# Fitting a nanobody to a charged face of a PadR domain

How does a binder grip a surface where acids, arginines and aromatic rings lie side by side? That is the challenge on this PadR N-terminal domain-containing transcription regulator from Streptosporangiaceae. Burying a charge without a partner costs energy, and a charge that suits one neighbor may repel the next.

Target sequence: MSRGLRMTLATQAVLKVFLDDLSASRYGFDIAREAGLATGSLYPILARLEQAGWVESFWEDQESTELGRPRRRYYRLTEDGACQARSAIEAALRRTTPRSWFPARGSIG

Starting nanobody (VHH): QVQLQESGGGLVQPGGSLRLSCAASGTSIRYSLMGWYRQAPGKERELVASIDSRGDTTYAESVEGRFTISRDNVKNTLYLQMNSLKPEDTAMYYCRDGVRSSWGQGTQVTVSS

Co-folded model of the target and the binder:
Amino acid sequence: MSRGLRMTLATQAVLKVFLDDLSASRYGFDIAREAGLATGSLYPILARLEQAGWVESFWEDQESTELGRPRRRYYRLTEDGACQARSAIEAALRRTTPRSWFPARGSIG
Amino acid sequence: QVQLQESGGGLVQPGGSLRLSCAASGTSIRYSLMGWYRQAPGKERELVASIDSRGDTTYAESVEGRFTISRDNVKNTLYLQMNSLKPEDTAMYYCRDGVRSSWGQGTQVTVSS
Repeated sequence: MSRGLRMTLATQAVLKVFLDDLSASRYGFDIAREAGLATGSLYPILARLEQAGWVESFWEDQESTELGRPRRRYYRLTEDGACQARSAIEAALRRTTPRSWFPARGSIG
Repeated sequence: QVQLQESGGGLVQPGGSLRLSCAASGTSIRYSLMGWYRQAPGKERELVASIDSRGDTTYAESVEGRFTISRDNVKNTLYLQMNSLKPEDTAMYYCRDGVRSSWGQGTQVTVSS
């Protein structure tokens, strides 16, 4: 049950990376780069998102000797997380984009 | 749900070429660790080639210089170009998403005169 998750600008940036492609599982370094964050800022956000059930993670299942490097951890939005992230981003935009500024042809009616 | 569908296998003469394809859904192969494995009768499944999110590749020694792994991010499709095929390359070839731990159903490659 996710409660108290704050929608800081950094958290929104991370969520936007995931929302760009819901099918992607992304390596943490790649998330940091795309979100414009230092890795030290990223991992506390990922931990909070995973605790809230919005994000899940996976380790590479090939052996380090086959890869020639340590195994990496990847992250993706859960189904609940995708829904919650969209709602949270939309709510943040409403504070700066009034609903009525898109009144198009329907305003005269 | 990750689904991987291989195609492109068949019967080919020694020295010939084949290109295997793996169409993926439920995963974006651009950002994952993707691989081709093979299993010959009576043998264990072995890694043939892999490509990671950064484009770094690995190859089994037995295929290096002959096989090339690649991907098309627009089609979300993984490829294995197999050149200079030998009878010992005869196997069922499998596509794998090594982050989601998902396998395709396999495509048979048979190298015989």

All structures and binding outcomes here come from computation, with nothing measured in the laboratory. Numbering runs sequentially along each chain rather than following an antibody scheme. Each candidate is one mutation of the current lead, which is initially the starting nanobody.

## The CDR3 and CDR1 loops

Problem: Does S101L improve or worsen predicted binding?

Solution: It worsens it. In CDR3, S101 hydrogen-bonds to target D61, whereas leucine can only rest against that acid. Binder S53 also switches its hydrogen bond from target D30 to Y74, so the lost hydroxyl may be only part of the cause.

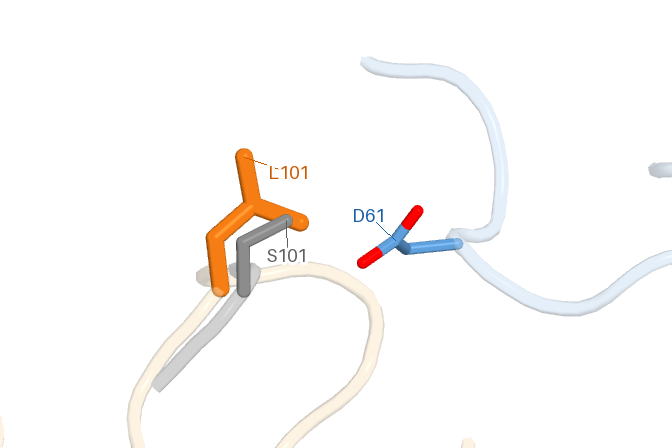
S101L is shown beside target D61, with the old side chain gray, the new one orange and target residues blue. Each close-up shows one of several predicted models, with close polar atoms joined by dashes; the discussion ignores those that don't recur across predictions.

Problem: Is Y31D a predicted improvement over the current lead?

Solution: No, it is a large step backward. The CDR1 tyrosine lies against target A24 and R26 and hydrogen-bonds to R26. With aspartate, no reliable binding arrangement emerges, suggesting that a small acid cannot replace the ring, even near an arginine.

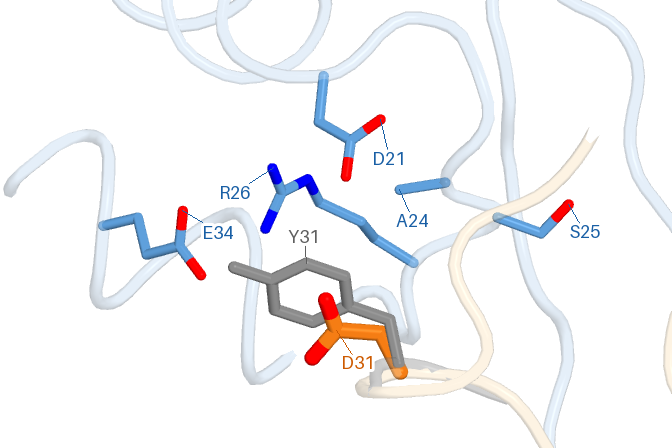
Y31D is overlaid on the earlier pose, with target D21, A24, S25, R26 and E34.

Problem: Is the L33R candidate modelled as a stronger binder or a weaker one?

Solution: A much weaker one. L33, in CDR1, nestles against target E60, Q62 and L67. Arginine might seem a good partner for E60, but the complex becomes uncertain, perhaps because the longer side chain does not fit.

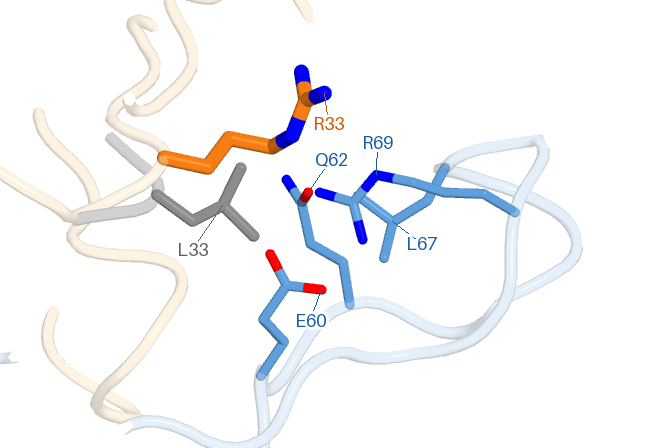
L33R is shown with target E60, Q62, L67 and R69.

Problem: Should I prioritize R100L when choosing binders to make?

Solution: There is no particular reason to; predicted binding is about unchanged. R100, in CDR3, sits near the like charge of target R76. Leucine instead meets target K16 and L19 in a different pose, so this is no clean test of removing repulsion. The lead stays.

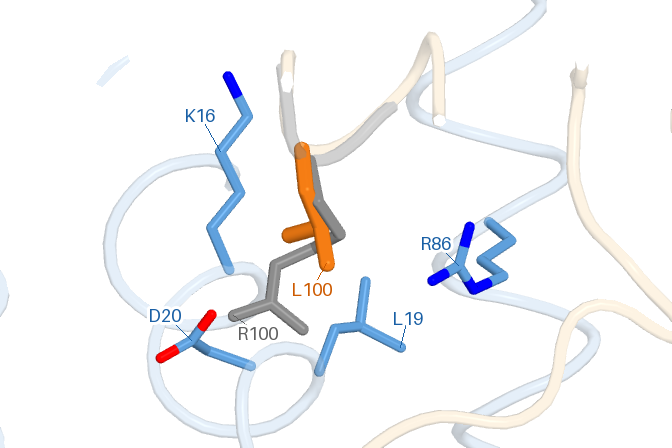
R100L is shown with target K16, L19, D20 and R86, the old binder overlaid on the new pose.

Problem: Does G98K help or hurt predicted binding?

Solution: It hurts badly. G98, in CDR3, forms a backbone-to-backbone hydrogen bond with target D61. Lysine brings a positive charge toward an acidic loop, yet yields no dependable pose, and the contacts do not reveal why.

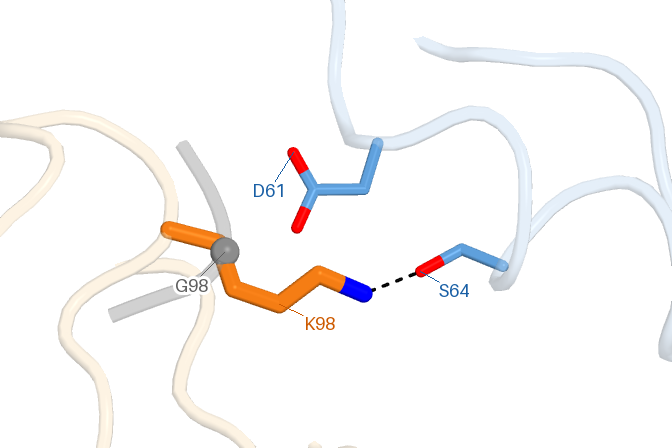
G98K is shown with target D61 and S64.

## Where CDR1 and CDR2 meet the target

Problem: Is S32T expected to improve on the current lead?

Solution: Yes, and it becomes the new lead. Serine and threonine both just graze target Y74, while binder R96 gains a hydrogen bond to the backbone of target D61. The branched side chain may steady CDR1, though the local contacts do not explain the gain.

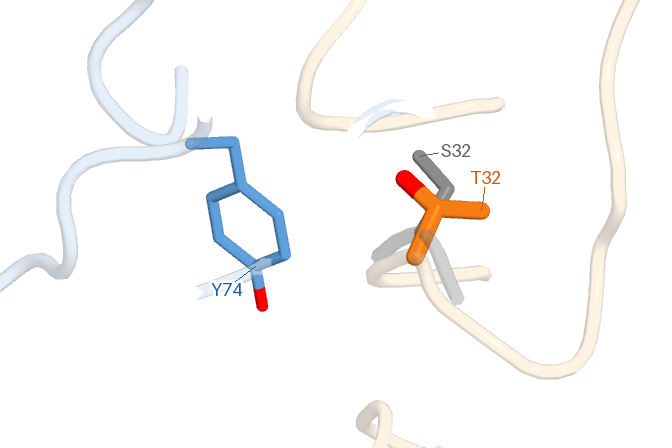
S32T is shown with target Y74.

Problem: Does D52H make a stronger or weaker binder in the model?

Solution: A far weaker one. D52, in CDR2, forms salt bridges with target R69 and R72. Histidine leaves the docking unresolved, plausibly in part because it offers those arginines no negative charge.

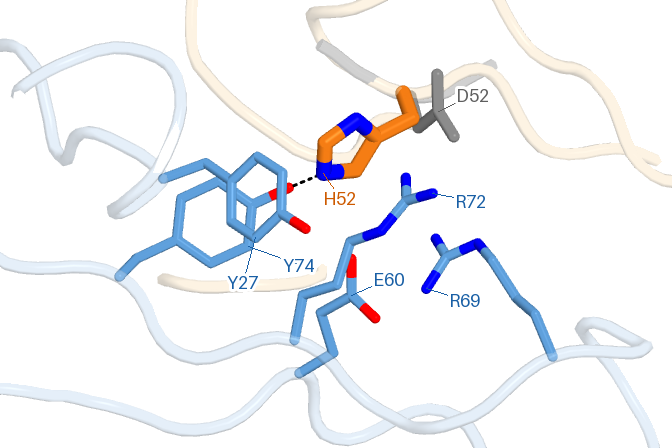
D52H is shown with target Y27, E60, R69, R72 and Y74.

Problem: Does Y31W deserve priority?

Solution: Yes; predicted binding rises, and it joins S32T in the lead. Tryptophan keeps tyrosine's contacts with target A24 and R26 and extends to the helix residues D30 and E34. The broader ring probably covers enough extra surface to outweigh a hydrogen bond lost between binder S28 and target S23.

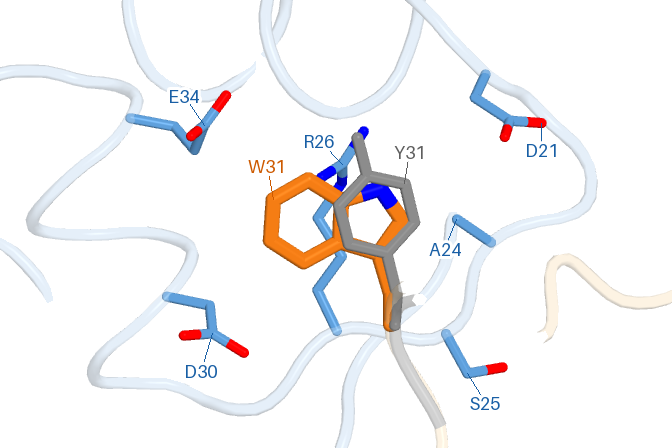
Y31W is shown with target D21, A24, S25, R26, D30 and E34.

## CDR3 along the target's strands and acidic loop

Problem: On this lead, does R100L improve or worsen predicted binding?

Solution: It worsens it greatly. R100 now lies against target F58, while still near R76, and with leucine no convincing complex forms. A mutation that looks neutral in one background can be costly in another.

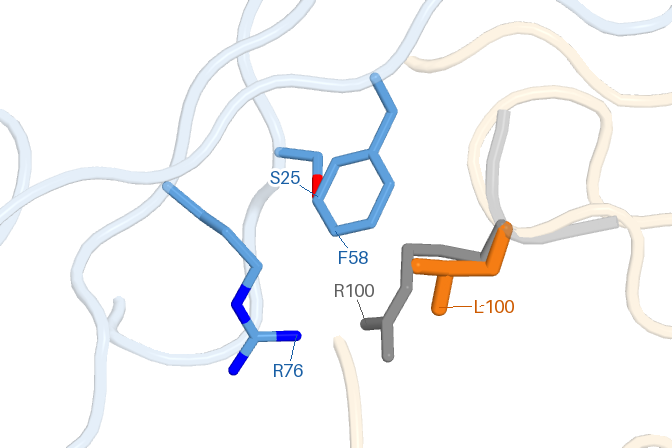
R100L is overlaid on the earlier pose, with target S25, F58 and R76.

Problem: Is R100V a computed improvement?

Solution: No, it is a step backward. Valine loses the contact with target F58 and only brushes R76. In this lead, arginine's reach seems worth more than relief from the like charge.

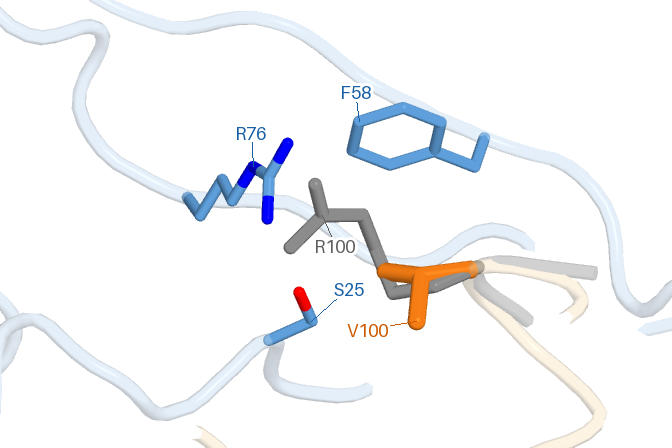
R100V is shown with target S25, F58 and R76.

Problem: Is R96I predicted to bind more strongly or more weakly?

Solution: Much more weakly. R96, in CDR3, lies against target D61 and forms a salt bridge with it. Isoleucine holds no lasting contact, the pose shifts, and binder D52 loses its bridge to target R69. The arginine apparently helps fix the nanobody's orientation.

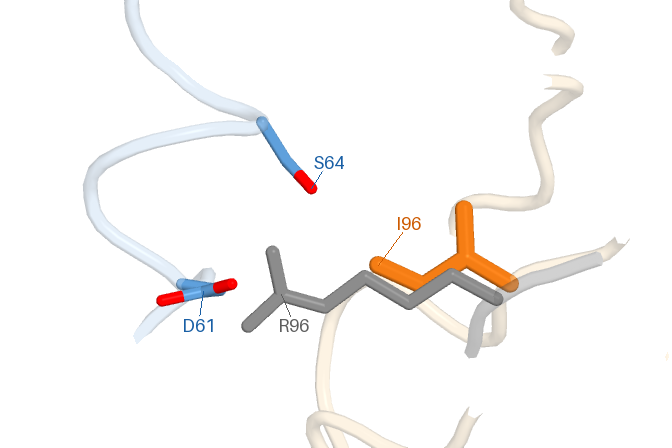
R96I is shown with target D61 and S64.

## Small side chains and charges across the three CDRs

Problem: Should S28H be a priority?

Solution: No; predicted binding falls sharply. S28, in CDR1, hydrogen-bonds to target D21, pairs backbones with S23 and touches A24. Histidine keeps only D21, suggesting that a small residue is needed for the loops to approach closely.

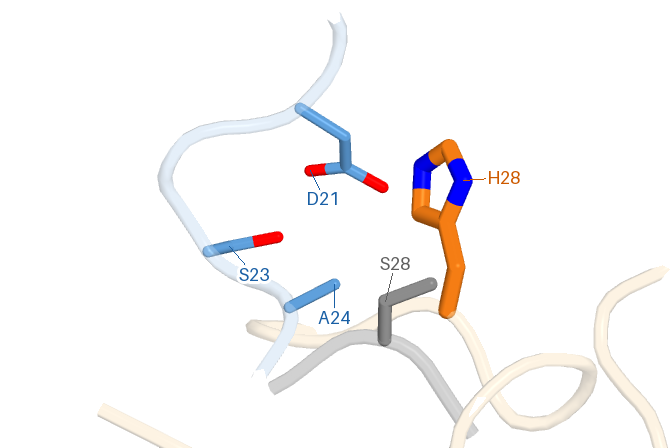
S28H is shown with target D21, S23 and A24.

Problem: Does D52F improve or worsen modelled binding?

Solution: It worsens it. Phenylalanine trades the salt bridges to target R69 and R72 for contact with Y27 and R72. That packing may repay some of the lost attraction, but the aspartate stays.

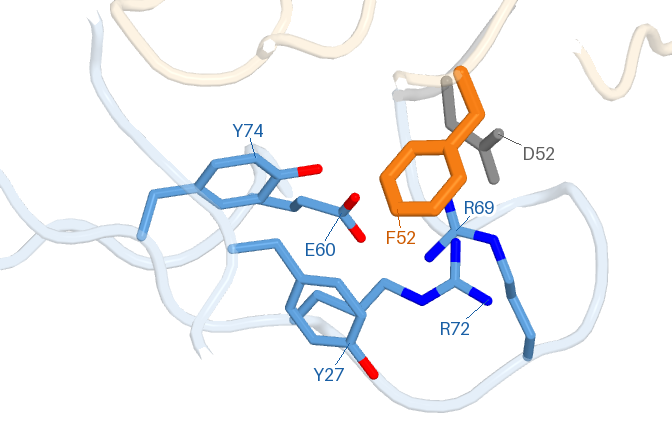
D52F is shown with target Y27, E60, R69, R72 and Y74.

Problem: Is L33E a predicted advance on the lead?

Solution: No, it is a major setback. Leucine's contacts with target E60, Q62 and L67 give way to an unreliable pose. Since both charge signs fare badly here, repulsion from E60 is unlikely to be the whole explanation.

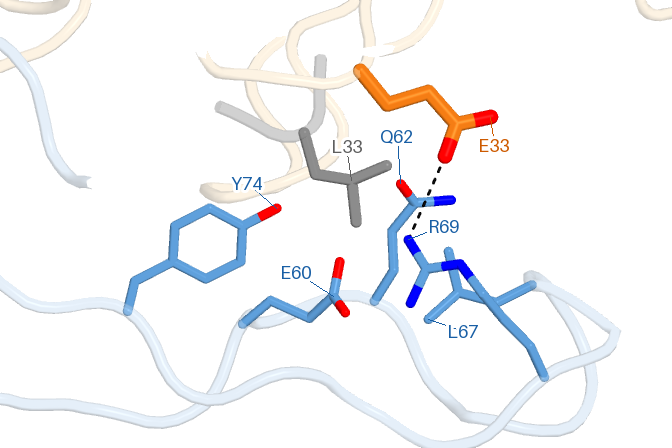
L33E is shown with target E60, Q62, L67, R69 and Y74.

Problem: Is G98R expected to be a stronger binder or a weaker one?

Solution: A stronger one, and it is carried forward with S32T and Y31W. Arginine keeps the backbone pairing with target D61, adds a hydrogen bond to that backbone and forms a salt bridge with E66. Binder framework residues Y37 and L47 gain contact with target E63, while L47 leaves target E66 and binder L33 leaves target Q62 and L67.

Arginine's branched, hydrogen-bonding tip may explain the contrast with lysine, although G98K is modelled on an earlier lead, which clouds the comparison.

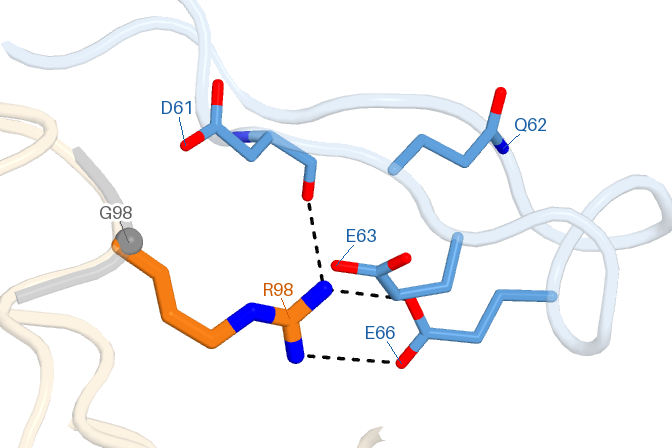
G98R is shown with target D61, Q62, E63 and E66.

Problem: Should I put D52T forward for making?

Solution: No; predicted binding drops steeply. D52 now bridges to target R72 alone, and threonine merely touches that residue. Binder L47, R98 and V99 also lose contacts along the acidic loop. Every replacement tried here removes the charge and fares worse, which points to the salt bridge.

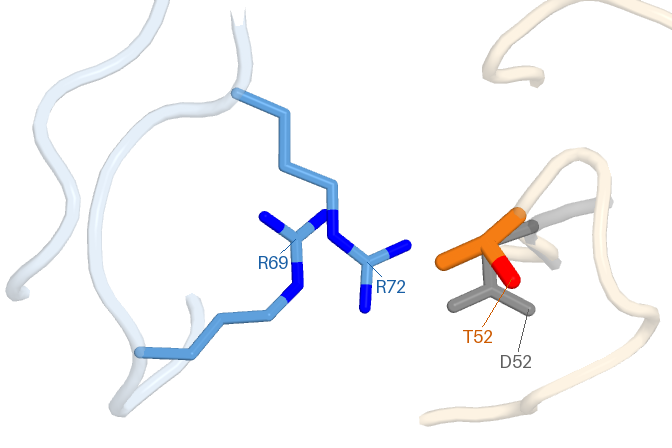
D52T is shown with target R69 and R72.

Problem: Does S53E strengthen or weaken predicted binding?

Solution: It weakens it greatly. S53, in CDR2, hydrogen-bonds to target D30. Glutamate gains a salt bridge with target R72, a hydrogen bond to Y74 and contact with Y27, but puts its charge beside D30. Binder W31 loses target D30 and E34, and binder V99 loses target E60. Repulsion and displacement probably outweigh the gains.

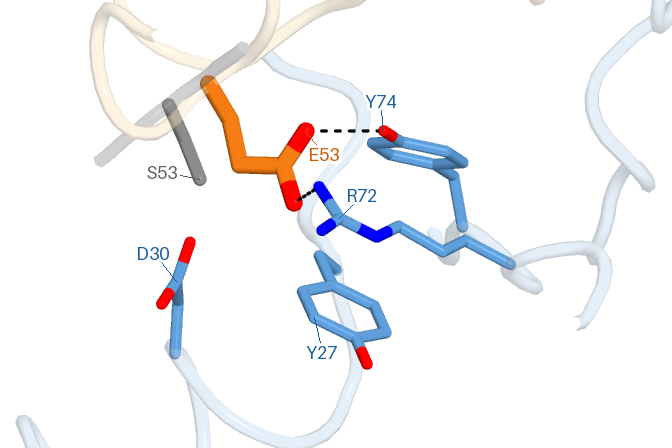
S53E is shown with target Y27, D30, R72 and Y74.

Problem: Is R96H an improvement in the model?

Solution: No, it is a step back. R96 now forms salt bridges with target D61 and E63, whereas the shorter, mostly neutral histidine scarcely reaches D61. Binder Y37 and L47 lose their packing against target E63. New contacts from binder T58 to target L67 and binder R98 to target S64 apparently do not compensate.

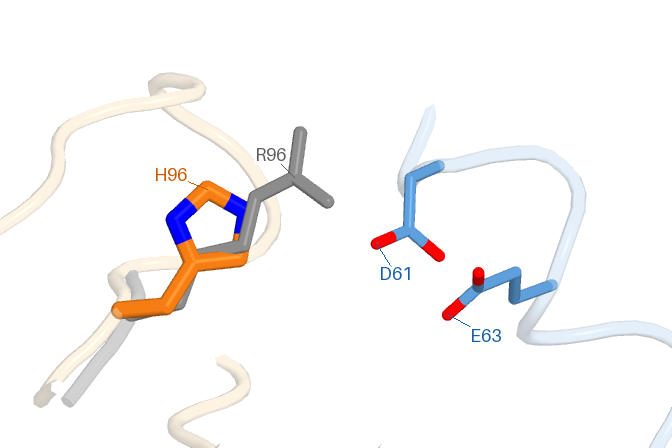
R96H is shown with target D61 and E63.

Problem: Does L33I give a stronger or weaker predicted binder?

Solution: A far weaker one. Leucine here rests against target E60, and even its isomer gives no trustworthy pose. Together with L33R and L33E, this suggests that shape matters beyond hydrophobicity.

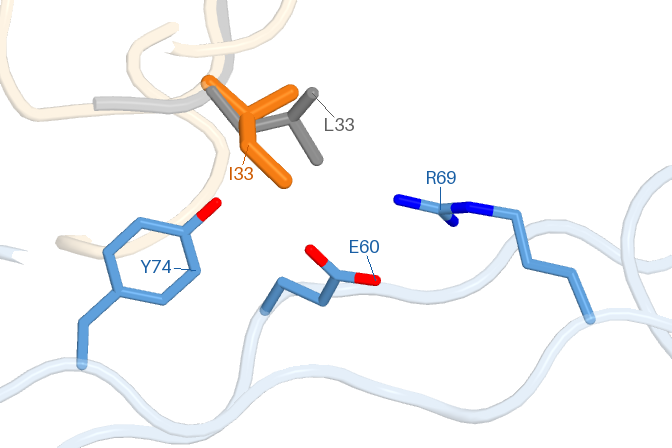
L33I is overlaid on the earlier pose, with target E60, R69 and Y74.

## The whole interface

The best design combines Y31W, S32T and G98R. It is predicted to bind far better than the starting nanobody, with a confidently modelled interface.

Final sequence: QVQLQESGGGLVQPGGSLRLSCAASGTSIRWTLMGWYRQAPGKERELVASIDSRGDTTYAESVEGRFTISRDNVKNTLYLQMNSLKPEDTAMYYCRDRVRSSWGQGTQVTVSS

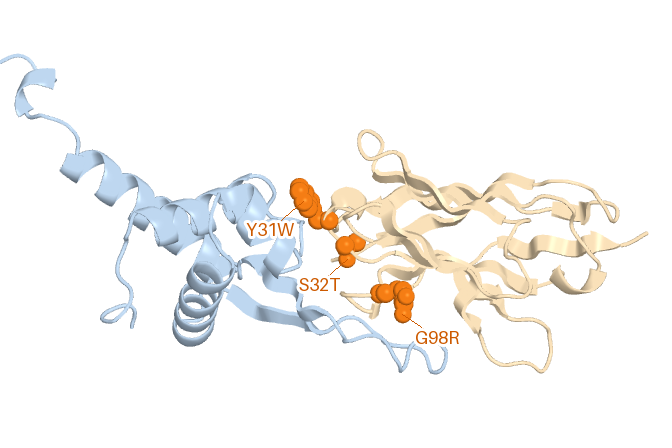
The final complex shows the target in pale blue, the binder in pale orange and the side chains that differ from the start as orange spheres.

The predictions favor binder arginines at 96 and 98, facing the target's acidic D61, E63 and E66, and an aspartate at 52 to meet target R72. They favor a broad aromatic ring at binder position 31, spanning target A24, R26, D30 and E34. Small serines suit binder positions 28 and 53, beside target D21 and D30 respectively, and threonine is preferred at 32. Leucine fits best at 33, and the long arginine at 100 is worth keeping against target F58.

They argue against bulk at binder position 28, an acid at 31 or 53, a charge or altered branching at 33, and uncharged replacements at 52 or 96. On this surface, a well-matched charge appears to help only when the side chain also fits and leaves its neighbors well placed.